Engineer: The surface our nanobody covers is mostly helical, edged by loops, with many glutamates among its basic and nonpolar side chains. It belongs to a bacterial 4a-hydroxytetrahydrobiopterin dehydratase.

The target sequence is: MDISKLTNSEITEELKNRLQHWKLIENKLQASFKLTSFAESLTLIAQIGTISEKLDHHAEIWNLYDQVTLSVWSHDAGGITERDLEFAQQATSAYQAIAGRGQAYQSQTTTSPPESA

The starting nanobody is: QVQLQESGGGLVQAGGSLRLSCVASGRTISDDRTVWFRQAPGKERKFVAAISESYISYAESVKGRFTISRDNAKNTVHLQMNSLKPEDTAVYYCHSVNFKRNEEYWGKGTQVTVSS

Predicted structure:
């Protein structure tokens, strides 16, 4: 049986509690990650590729230099499902691993996602 | 046929503890995203905790009090609930999703009642 769409309250609670990099924008989950270099951005994008194949789920990926913006949703369900949440969590973990390698400690501040598409 | 069976619910005084178990049969769930939800009468189902291959997460209302864990040898996911409050009273459901198979399964639920 196919994976079900989440309610807006379920999505909002998840974003508030554990996916703070992510926002619900136009019925999609979106996050923007700031790296320290283009090379780090490409490293993140490669890991997003691996995550996408593992989950059989592909985000829109936007990259300009040291910034990567991801946008994901479940078209077949018409909204956000657990697959989107798992994708978002794994992408966030990948980002944190890359940012942590560059700093030994955390302190990476993520700016708001781009407003225009 | 995949089945999830919750157990460990019951009546407990505020401040007490319970340990819920979700035992899967018919398929291993070690690669699944397994989530505990709870639903009080007349209320919308709410997220409690999740475990997947890579990480664990909790609803803000249960952080520090509840711990989710997985025993792959027994094909079981646990929810240790400490410092229970009357607000934790609900039917607790185990939900397991396998993304490779595109499958989801729900247990029948176990009642947790916390008296003041």
């Amino acid at each position: 049986m196919d994976i079900s769409k989440l309610t807006n309250s379920e999505i909002t609670e998840e974003l508030k509690n554990r996916l703070q990099h992510w926002k619900l924008i136009e019925n999609k989950l979106q996050a923007s990650f700031k790296l320290t270099s283009f090379a780090e951005s490409l490293t993140l994008i490669a890991q997003i590729g691996t995550i996408s194949e593992k989950l059989d789920h592909h985000a829109e990926i936007w990259n300009l230099y040291d910034q990567v913006t991801l946008s994901v949703w479940s078209h077949d369900a018409g909204g956000i499902t657990e697959r989107d949440l798992e994708f978002a969590q794994q992408a966030t973990s990948a980002y944190q691993a890359i940012a942590g390698r560059g700093q030994a400690y955390q302190s990476q501040t993520t700016t708001s996602p781009p407003e225009s598409a | 046929q995949v089945q999830l069976q919750e157990s460990g619910g019951g009546l407990v005084q505020a401040g007490g503890s319970l340990r819920l178990s979700c035992v899967a049969s018919g398929r291993t769930i070690s690669d699944d995203r397994t989530v505990w939800f709870r639903q009080a009468p007349g209320k919308e189902r709410k997220f409690v905790a999740a475990i997947s291959e890579s990480y664990i997460s909790y609803a803000e209302s249960v952080k520090g009090r509840f711990t989710i864990s997985r025993d792959n040898a027994k094909n079981t996911v646990h929810l240790q609930m400490n410092s229970l409050k009357p607000e934790d009273t609900a039917v607790y459901y185990c939900h397991s999703v396998n993304f490779k198979r595109n499958e989801e399964y729900w247990g029948k639920g176990t009642q947790v009642t916390v008296s003041s």

Analyst: Every structure and outcome here is a model's prediction, untested by experiment. Numbering runs sequentially along each chain and follows no antibody scheme. Each round mutates the template, meaning the best design so far.

Engineer: Round 1 pairs S57Y with F99Y. In CDR2, S57 hydrogen-bonds to target R18, while F99 in CDR3 nestles among target I3, L55, E82, R83 and E86. Is the pair neutral for binding?

Analyst: No, it's predicted to be detrimental, so the template stays. The variant has no reliable placement on the target, and neither mutation can be singled out.

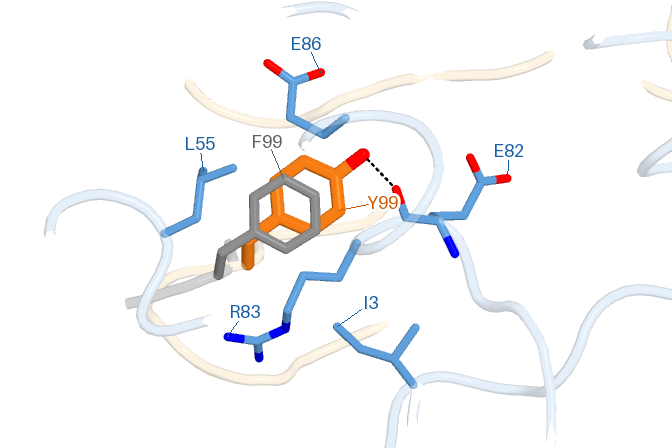
Binder mutation F99Y, with the old side chain gray, the new one orange, and target I3, L55, E82, R83 and E86 blue. These views use one predicted model apiece and draw its polar contacts as dashes; the text counts only contacts that most of the models share.

Engineer: Round 2 is N102V, replacing a CDR3 asparagine that hydrogen-bonds to target D2 and R83. Is binding preserved, improved or reduced?

Analyst: Reduced, in the prediction, and we keep N102. The new pose is uncertain, but a valine side chain cannot make those hydrogen bonds, which may be the cost.

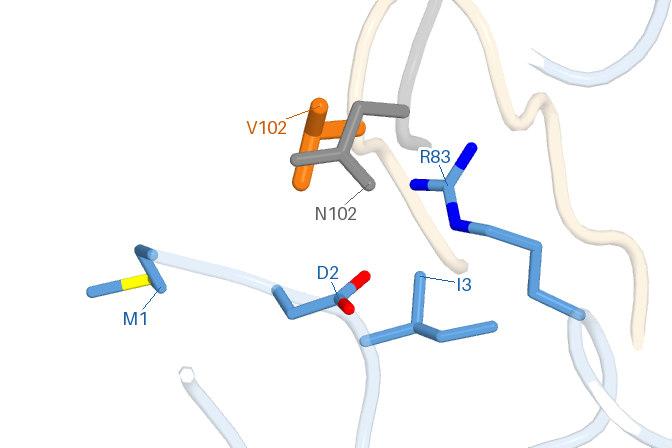
Binder mutation N102V beside target M1, D2, I3 and R83.

Engineer: Round 3 is F99D, at the ring lying against target I3 and L55. Might this variant bind more poorly?

Analyst: Yes, far poorer binding is expected, and F99 stays. No dependable pose emerges. Aspartate probably fails by giving up nonpolar bulk and bringing negative charge toward target E82 and E86.

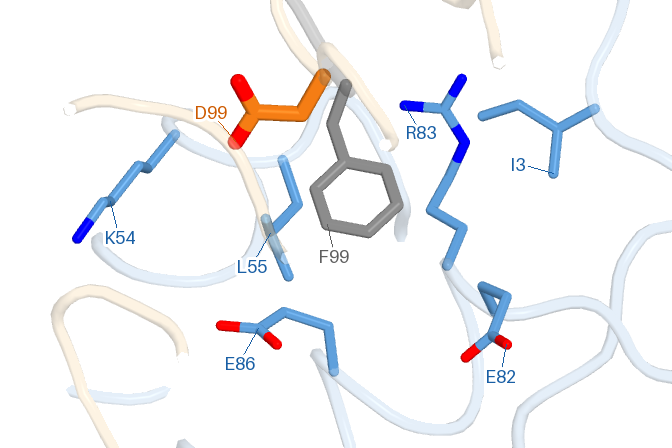
The F99D variant laid onto the earlier pose, with target I3, K54, L55, E82, R83 and E86.

Engineer: Round 4 combines S57Y and H95K. Binder S57 rests on target R18, and H95 in CDR3 only grazes target E82. What do they do to the interaction?

Analyst: They tighten it in the model, and both enter the template. K95 forms a salt bridge with target E82, and Y57 lies against target R18 and Q89. Binder Y55 also reaches target S93, and binder E104 gains a backbone hydrogen bond with target M1. The charge pair is a plausible cause, though this round doesn't separate the mutations.

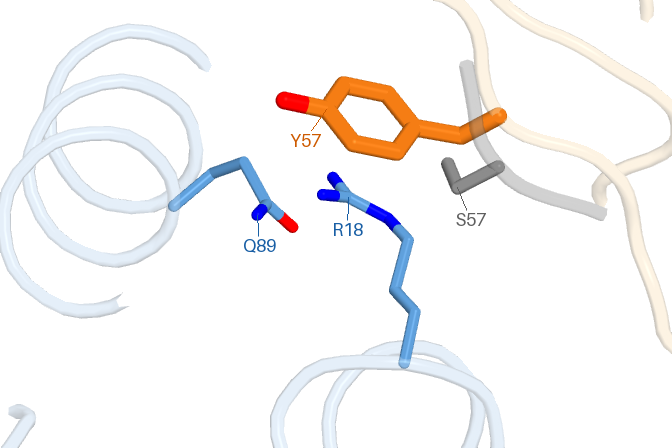
Binder mutation S57Y with target R18 and Q89.

Engineer: Round 5 brings N98L and N102R in CDR3. N98 brushes target I3, while N102 touches I3, bonds to its backbone and hydrogen-bonds to target R83. Is that affinity-enhancing, affinity-reducing or affinity-neutral?

Analyst: Strongly affinity-reducing, as computed, so neither is kept. Arginine might be repelled by target R83, but with two mutations and no trustworthy pose, that's a guess.

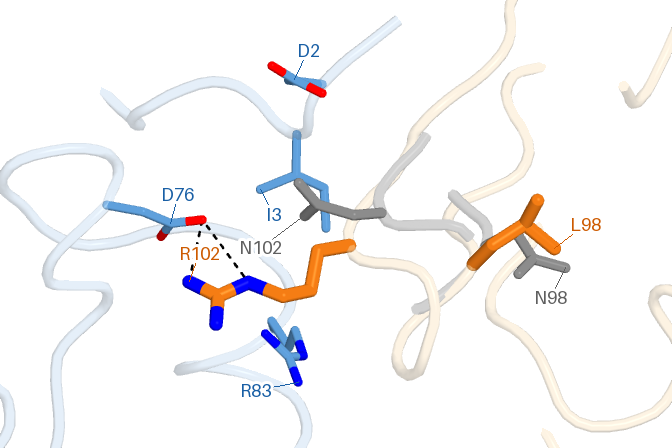
Binder mutations N102R and N98L near target D2, I3, D76 and R83.

Engineer: Round 6 is Y57W with N102Q. Y57 leans on target R18 and Q89, and N102 holds target I3 and R83. Is this a neutral change?

Analyst: No, it's modelled as detrimental, and the template stands. W57 keeps the same partners and binder R33 gains a hydrogen bond to target Q89, but Q102 only skims the surface. The longer amide may fit poorly, although tryptophan could share the blame.

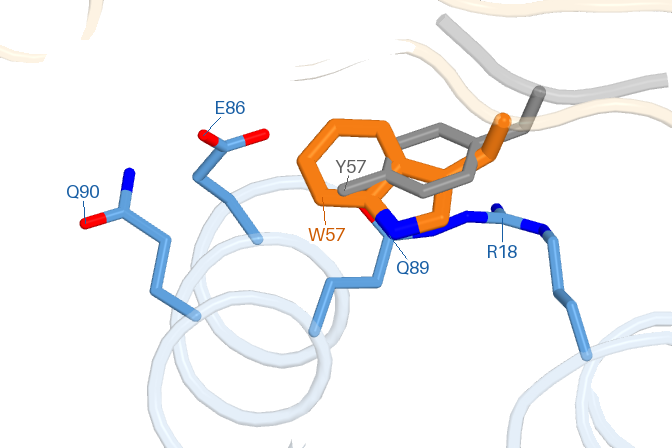
Binder mutation Y57W among target R18, E86, Q89 and Q90.

Engineer: Round 7 is K95H alone, reverting the lysine that pairs with target E82. Does binding hold, improve or fall?

Analyst: It's predicted to fall, so K95 remains. Histidine again hardly reaches target E82. This isolates position 95 and suggests that the salt bridge contributes to the gain in round 4.

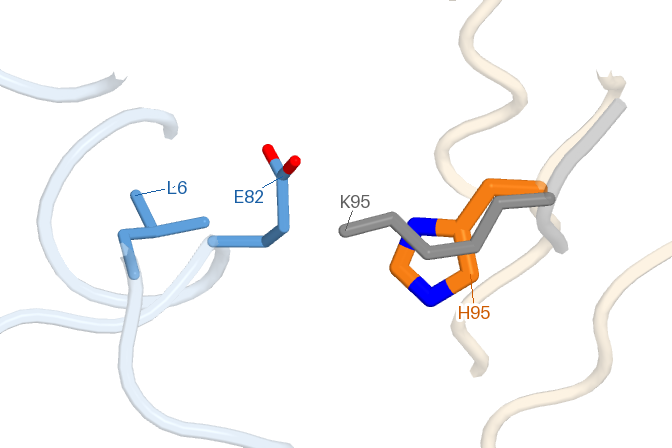
Binder mutation K95H beside target L6 and E82.

Engineer: Round 8 joins R33F and S52R. R33 in CDR1 forms salt bridges with target E82 and E86, though it sits near the like-charged target R18. S52 in CDR2 hydrogen-bonds to target E86. Should we expect poorer binding?

Analyst: Yes, much poorer binding is predicted, and both are dropped. The model can't settle on a pose. Losing the salt bridges could hurt, as could crowding the serine's site.

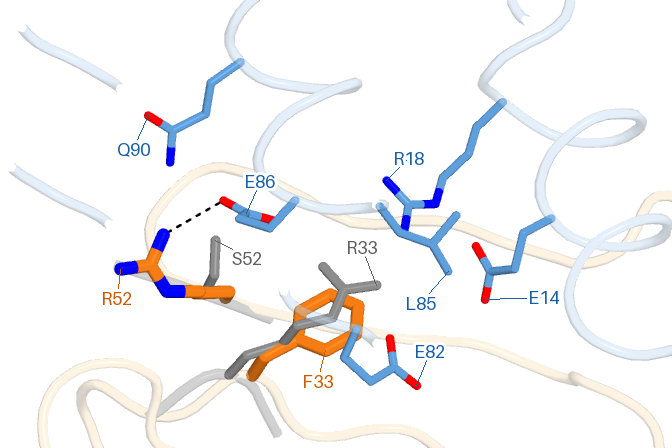
Binder mutations R33F and S52R with target E14, R18, E82, L85, E86 and Q90.

Engineer: Round 9 is S52A plus F99H, changing the hydroxyl that bonds to target E86 and the ring beside target I3 and L55. Say what that does to the interaction.

Analyst: It loosens the modelled interaction greatly, leaving the template unchanged. There's no reliable structure to read. Alanine lacks the hydroxyl and histidine is more polar than phenylalanine, so either might be responsible.

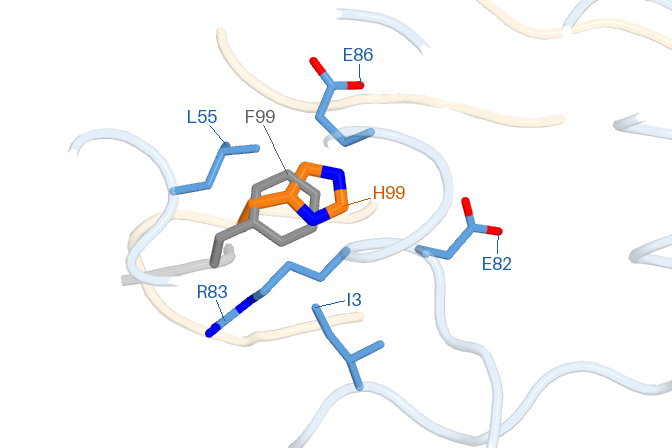
Binder mutation F99H among target I3, L55, E82, R83 and E86.

Engineer: Round 10 makes Y55G and Y57S in CDR2. Y55 covers target Q89, Q90 and S93, and Y57 contacts target R18 and Q89. How would you categorise the effect on affinity?

Analyst: Affinity-enhancing, by prediction, and both carry forward. G55 scarcely meets the target, while S57 recovers its hydrogen bond to target R18. Binder S54 now bonds to target E86 and rests against Q90. Shedding the rings may let the loop settle closer, but their separate effects are unknown.

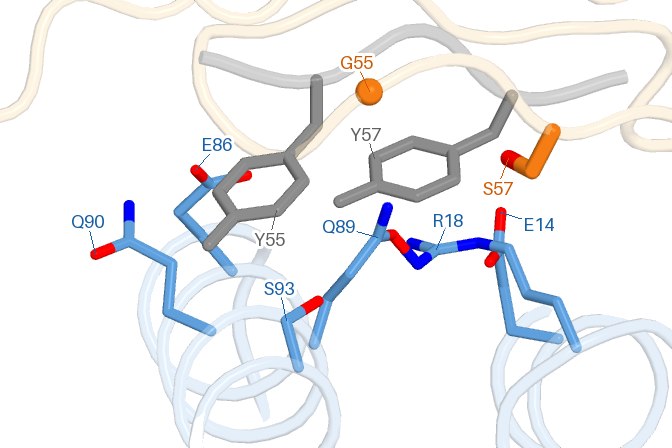
Binder mutations Y57S and Y55G with target E14, R18, E86, Q89, Q90 and S93.

Engineer: Round 11 is F99A. The phenylalanine still sits among target I3, L55, E82, R83 and E86. Is that neutral as far as binding goes?

Analyst: No, it's computed to be severely detrimental, so F99 stays. The nanobody adopts a different pose, with A99 against target E13 and E14 and its backbone bonded to N17. That suggests the ring anchors the original arrangement.

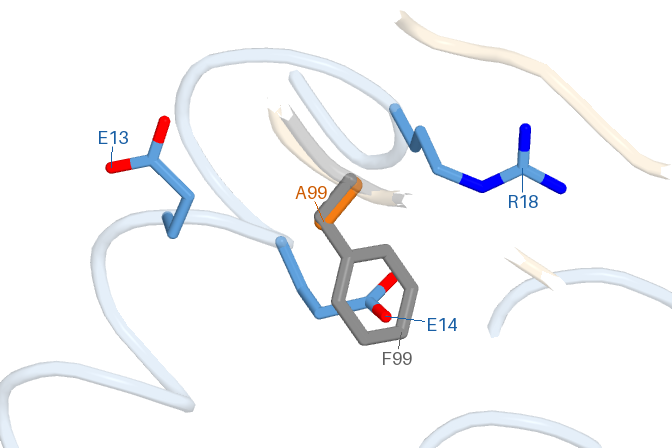
F99A with the old binder laid onto the new pose, beside target E13, E14 and R18.

Engineer: Round 12 is N102D, where asparagine touches target I3 and hydrogen-bonds to R83. Is binding preserved, improved or reduced?

Analyst: Preserved, according to the model, and the template keeps N102. Aspartate forms a salt bridge with target R83 but lies near target D2 and D76, so attraction and repulsion may roughly cancel.

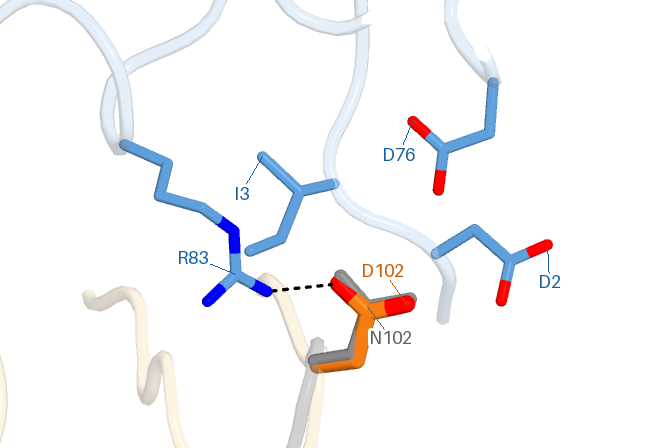
Binder mutation N102D near target D2, I3, D76 and R83.

Engineer: Round 13 applies S57Y and F99Y to the current template. S57 bonds to target R18, and F99 occupies its site by target I3, L55 and E82. Might this variant bind more poorly?

Analyst: Yes, far poorer binding is expected, and neither is adopted. Y57 touches target R18 and Q89 without the hydrogen bond. Y99 retains target L55, R83 and E86 but loses I3 and E82. Its hydroxyl may displace the ring, though F99Y isn't isolated here.

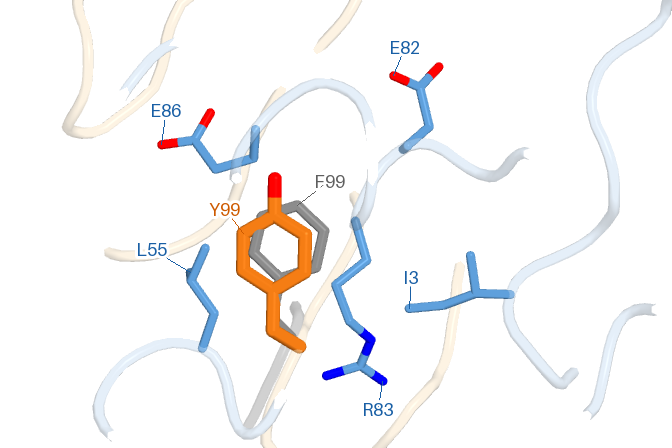
Binder mutation F99Y with target I3, L55, E82, R83 and E86.

Engineer: Round 14 is E104A in CDR3. The glutamate lies against target I3 and S4, hydrogen-bonds to S4, and pairs its backbone with that of target M1. What happens to the interaction?

Analyst: It's predicted to tighten, and A104 joins the template. The contacts with target M1 and I3 survive, those with S4 go, and binder framework residues E44 and R45 gain contacts with target S9. Removing a negative charge near an acidic surface may help, but the local contacts don't explain the gain.

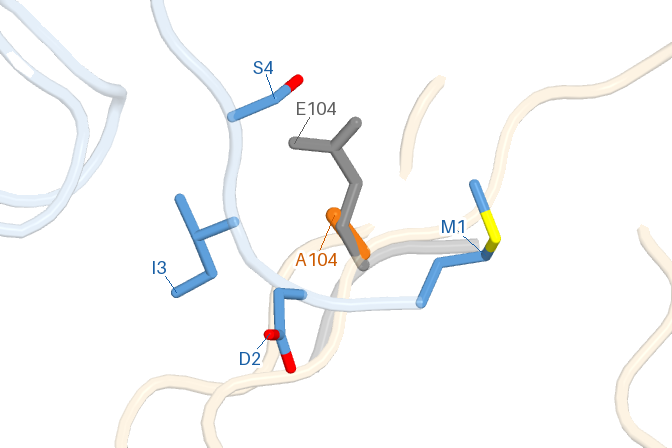
Binder mutation E104A alongside target M1, D2, I3 and S4.

Engineer: Round 15 is S52K, at the serine that hydrogen-bonds to target E86. Is it affinity-enhancing, affinity-reducing or affinity-neutral?

Analyst: Sharply affinity-reducing in the model, so S52 remains. Lysine makes a salt bridge with target E86, but the pose shifts. Binder R33 trades target E86 for E10, and binder E44 loses target S9. Despite other new contacts, the long side chain seems to fit only by dislodging the surrounding interface.

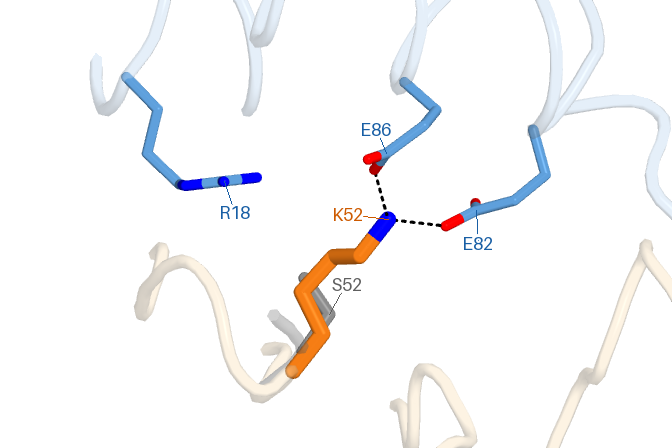
S52K with the old binder laid onto the new pose, near target R18, E82 and E86.

Engineer: Round 16 is S57N. In this template the serine simply rests against target R18. Is the mutation neutral?

Analyst: No, it's predicted to be beneficial, and the template takes it. N57 still touches target R18 and hydrogen-bonds to the target backbone at E14 and R18. The backbone of binder I56 also gains a bond to R18. The amide probably reaches partners that serine cannot.

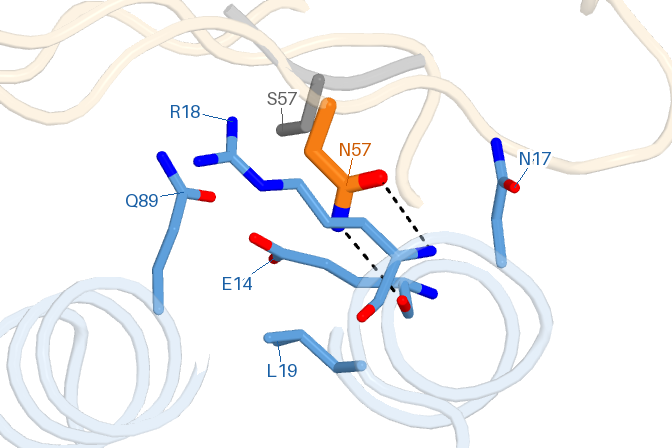
Binder mutation S57N among target E14, N17, R18, L19 and Q89.

Engineer: Round 17 pairs Y58R and A59E in CDR2. Y58 bonds through its backbone to target N17, and A59 makes glancing contact with target E13. Would you expect weaker binding?

Analyst: Yes, the prediction is much weaker binding, and both are discarded. R58 finds no stable partner, E59 sits by the like-charged target E13, and binder E44 and R45 lose contacts around target S9 and E10. Repulsion is plausible, but losing the tyrosine may matter too.

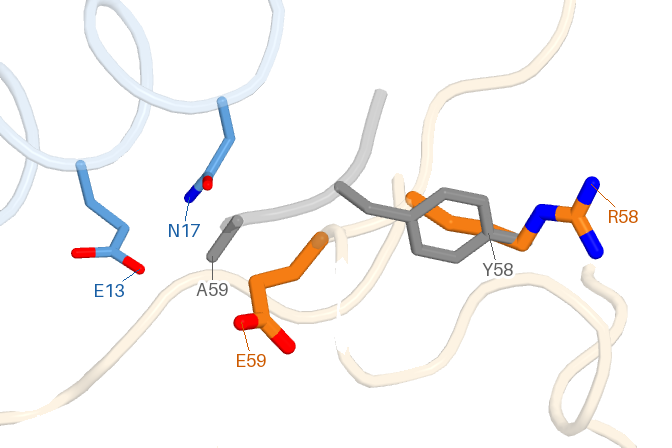
Binder mutations A59E and Y58R beside target E13 and N17.

Engineer: Round 18 is Y58F, at that same backbone contact with target N17. Might it bind more poorly?

Analyst: No, predicted binding is similar, and the template keeps Y58. F58 preserves the backbone bond, so the hydroxyl appears dispensable.

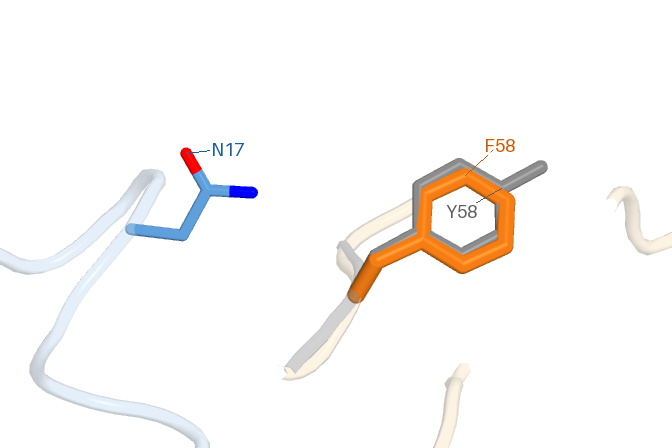
Binder mutation Y58F next to target N17.

Engineer: Which design comes out best overall?

Analyst: The template from round 16, carrying Y55G, S57N, H95K and E104A. It's predicted to bind far better than the start, with a confidently modelled interface.

Its sequence is: QVQLQESGGGLVQAGGSLRLSCVASGRTISDDRTVWFRQAPGKERKFVAAISESGINYAESVKGRFTISRDNAKNTVHLQMNSLKPEDTAVYYCKSVNFKRNEAYWGKGTQVTVSS

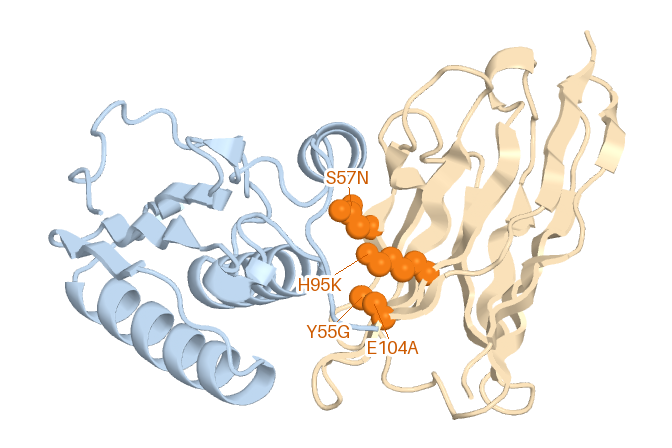
The whole final complex, with the target pale blue, the binder pale orange, and side chains that differ from the start as orange spheres.

Engineer: So what does this target want from a binder?

Analyst: The predictions favor phenylalanine at binder position 99, seated by target I3 and L55, along with well-placed positive charges. Binder R33 pairs with target E14, E82 and E86, binder K95 with target E82, and binder R45 with target E10.

In CDR2 they favor compact residues: S52 and S54 bonding to target E86, N57 bonding to the target backbone, and G55, whose benefit is seen only together with Y57S. In CDR3, position 102 suits a short polar partner for target R83, either asparagine or aspartate, and 104 does better with alanine than glutamate. Binder position 58 accepts tyrosine or phenylalanine.

They argue against shrinking or charging binder F99, putting valine at 102, or combining Y58R with A59E near target E13. They also disfavor a long basic residue at 52: even on this acidic surface, a positive charge seems to help only where it fits the existing pose.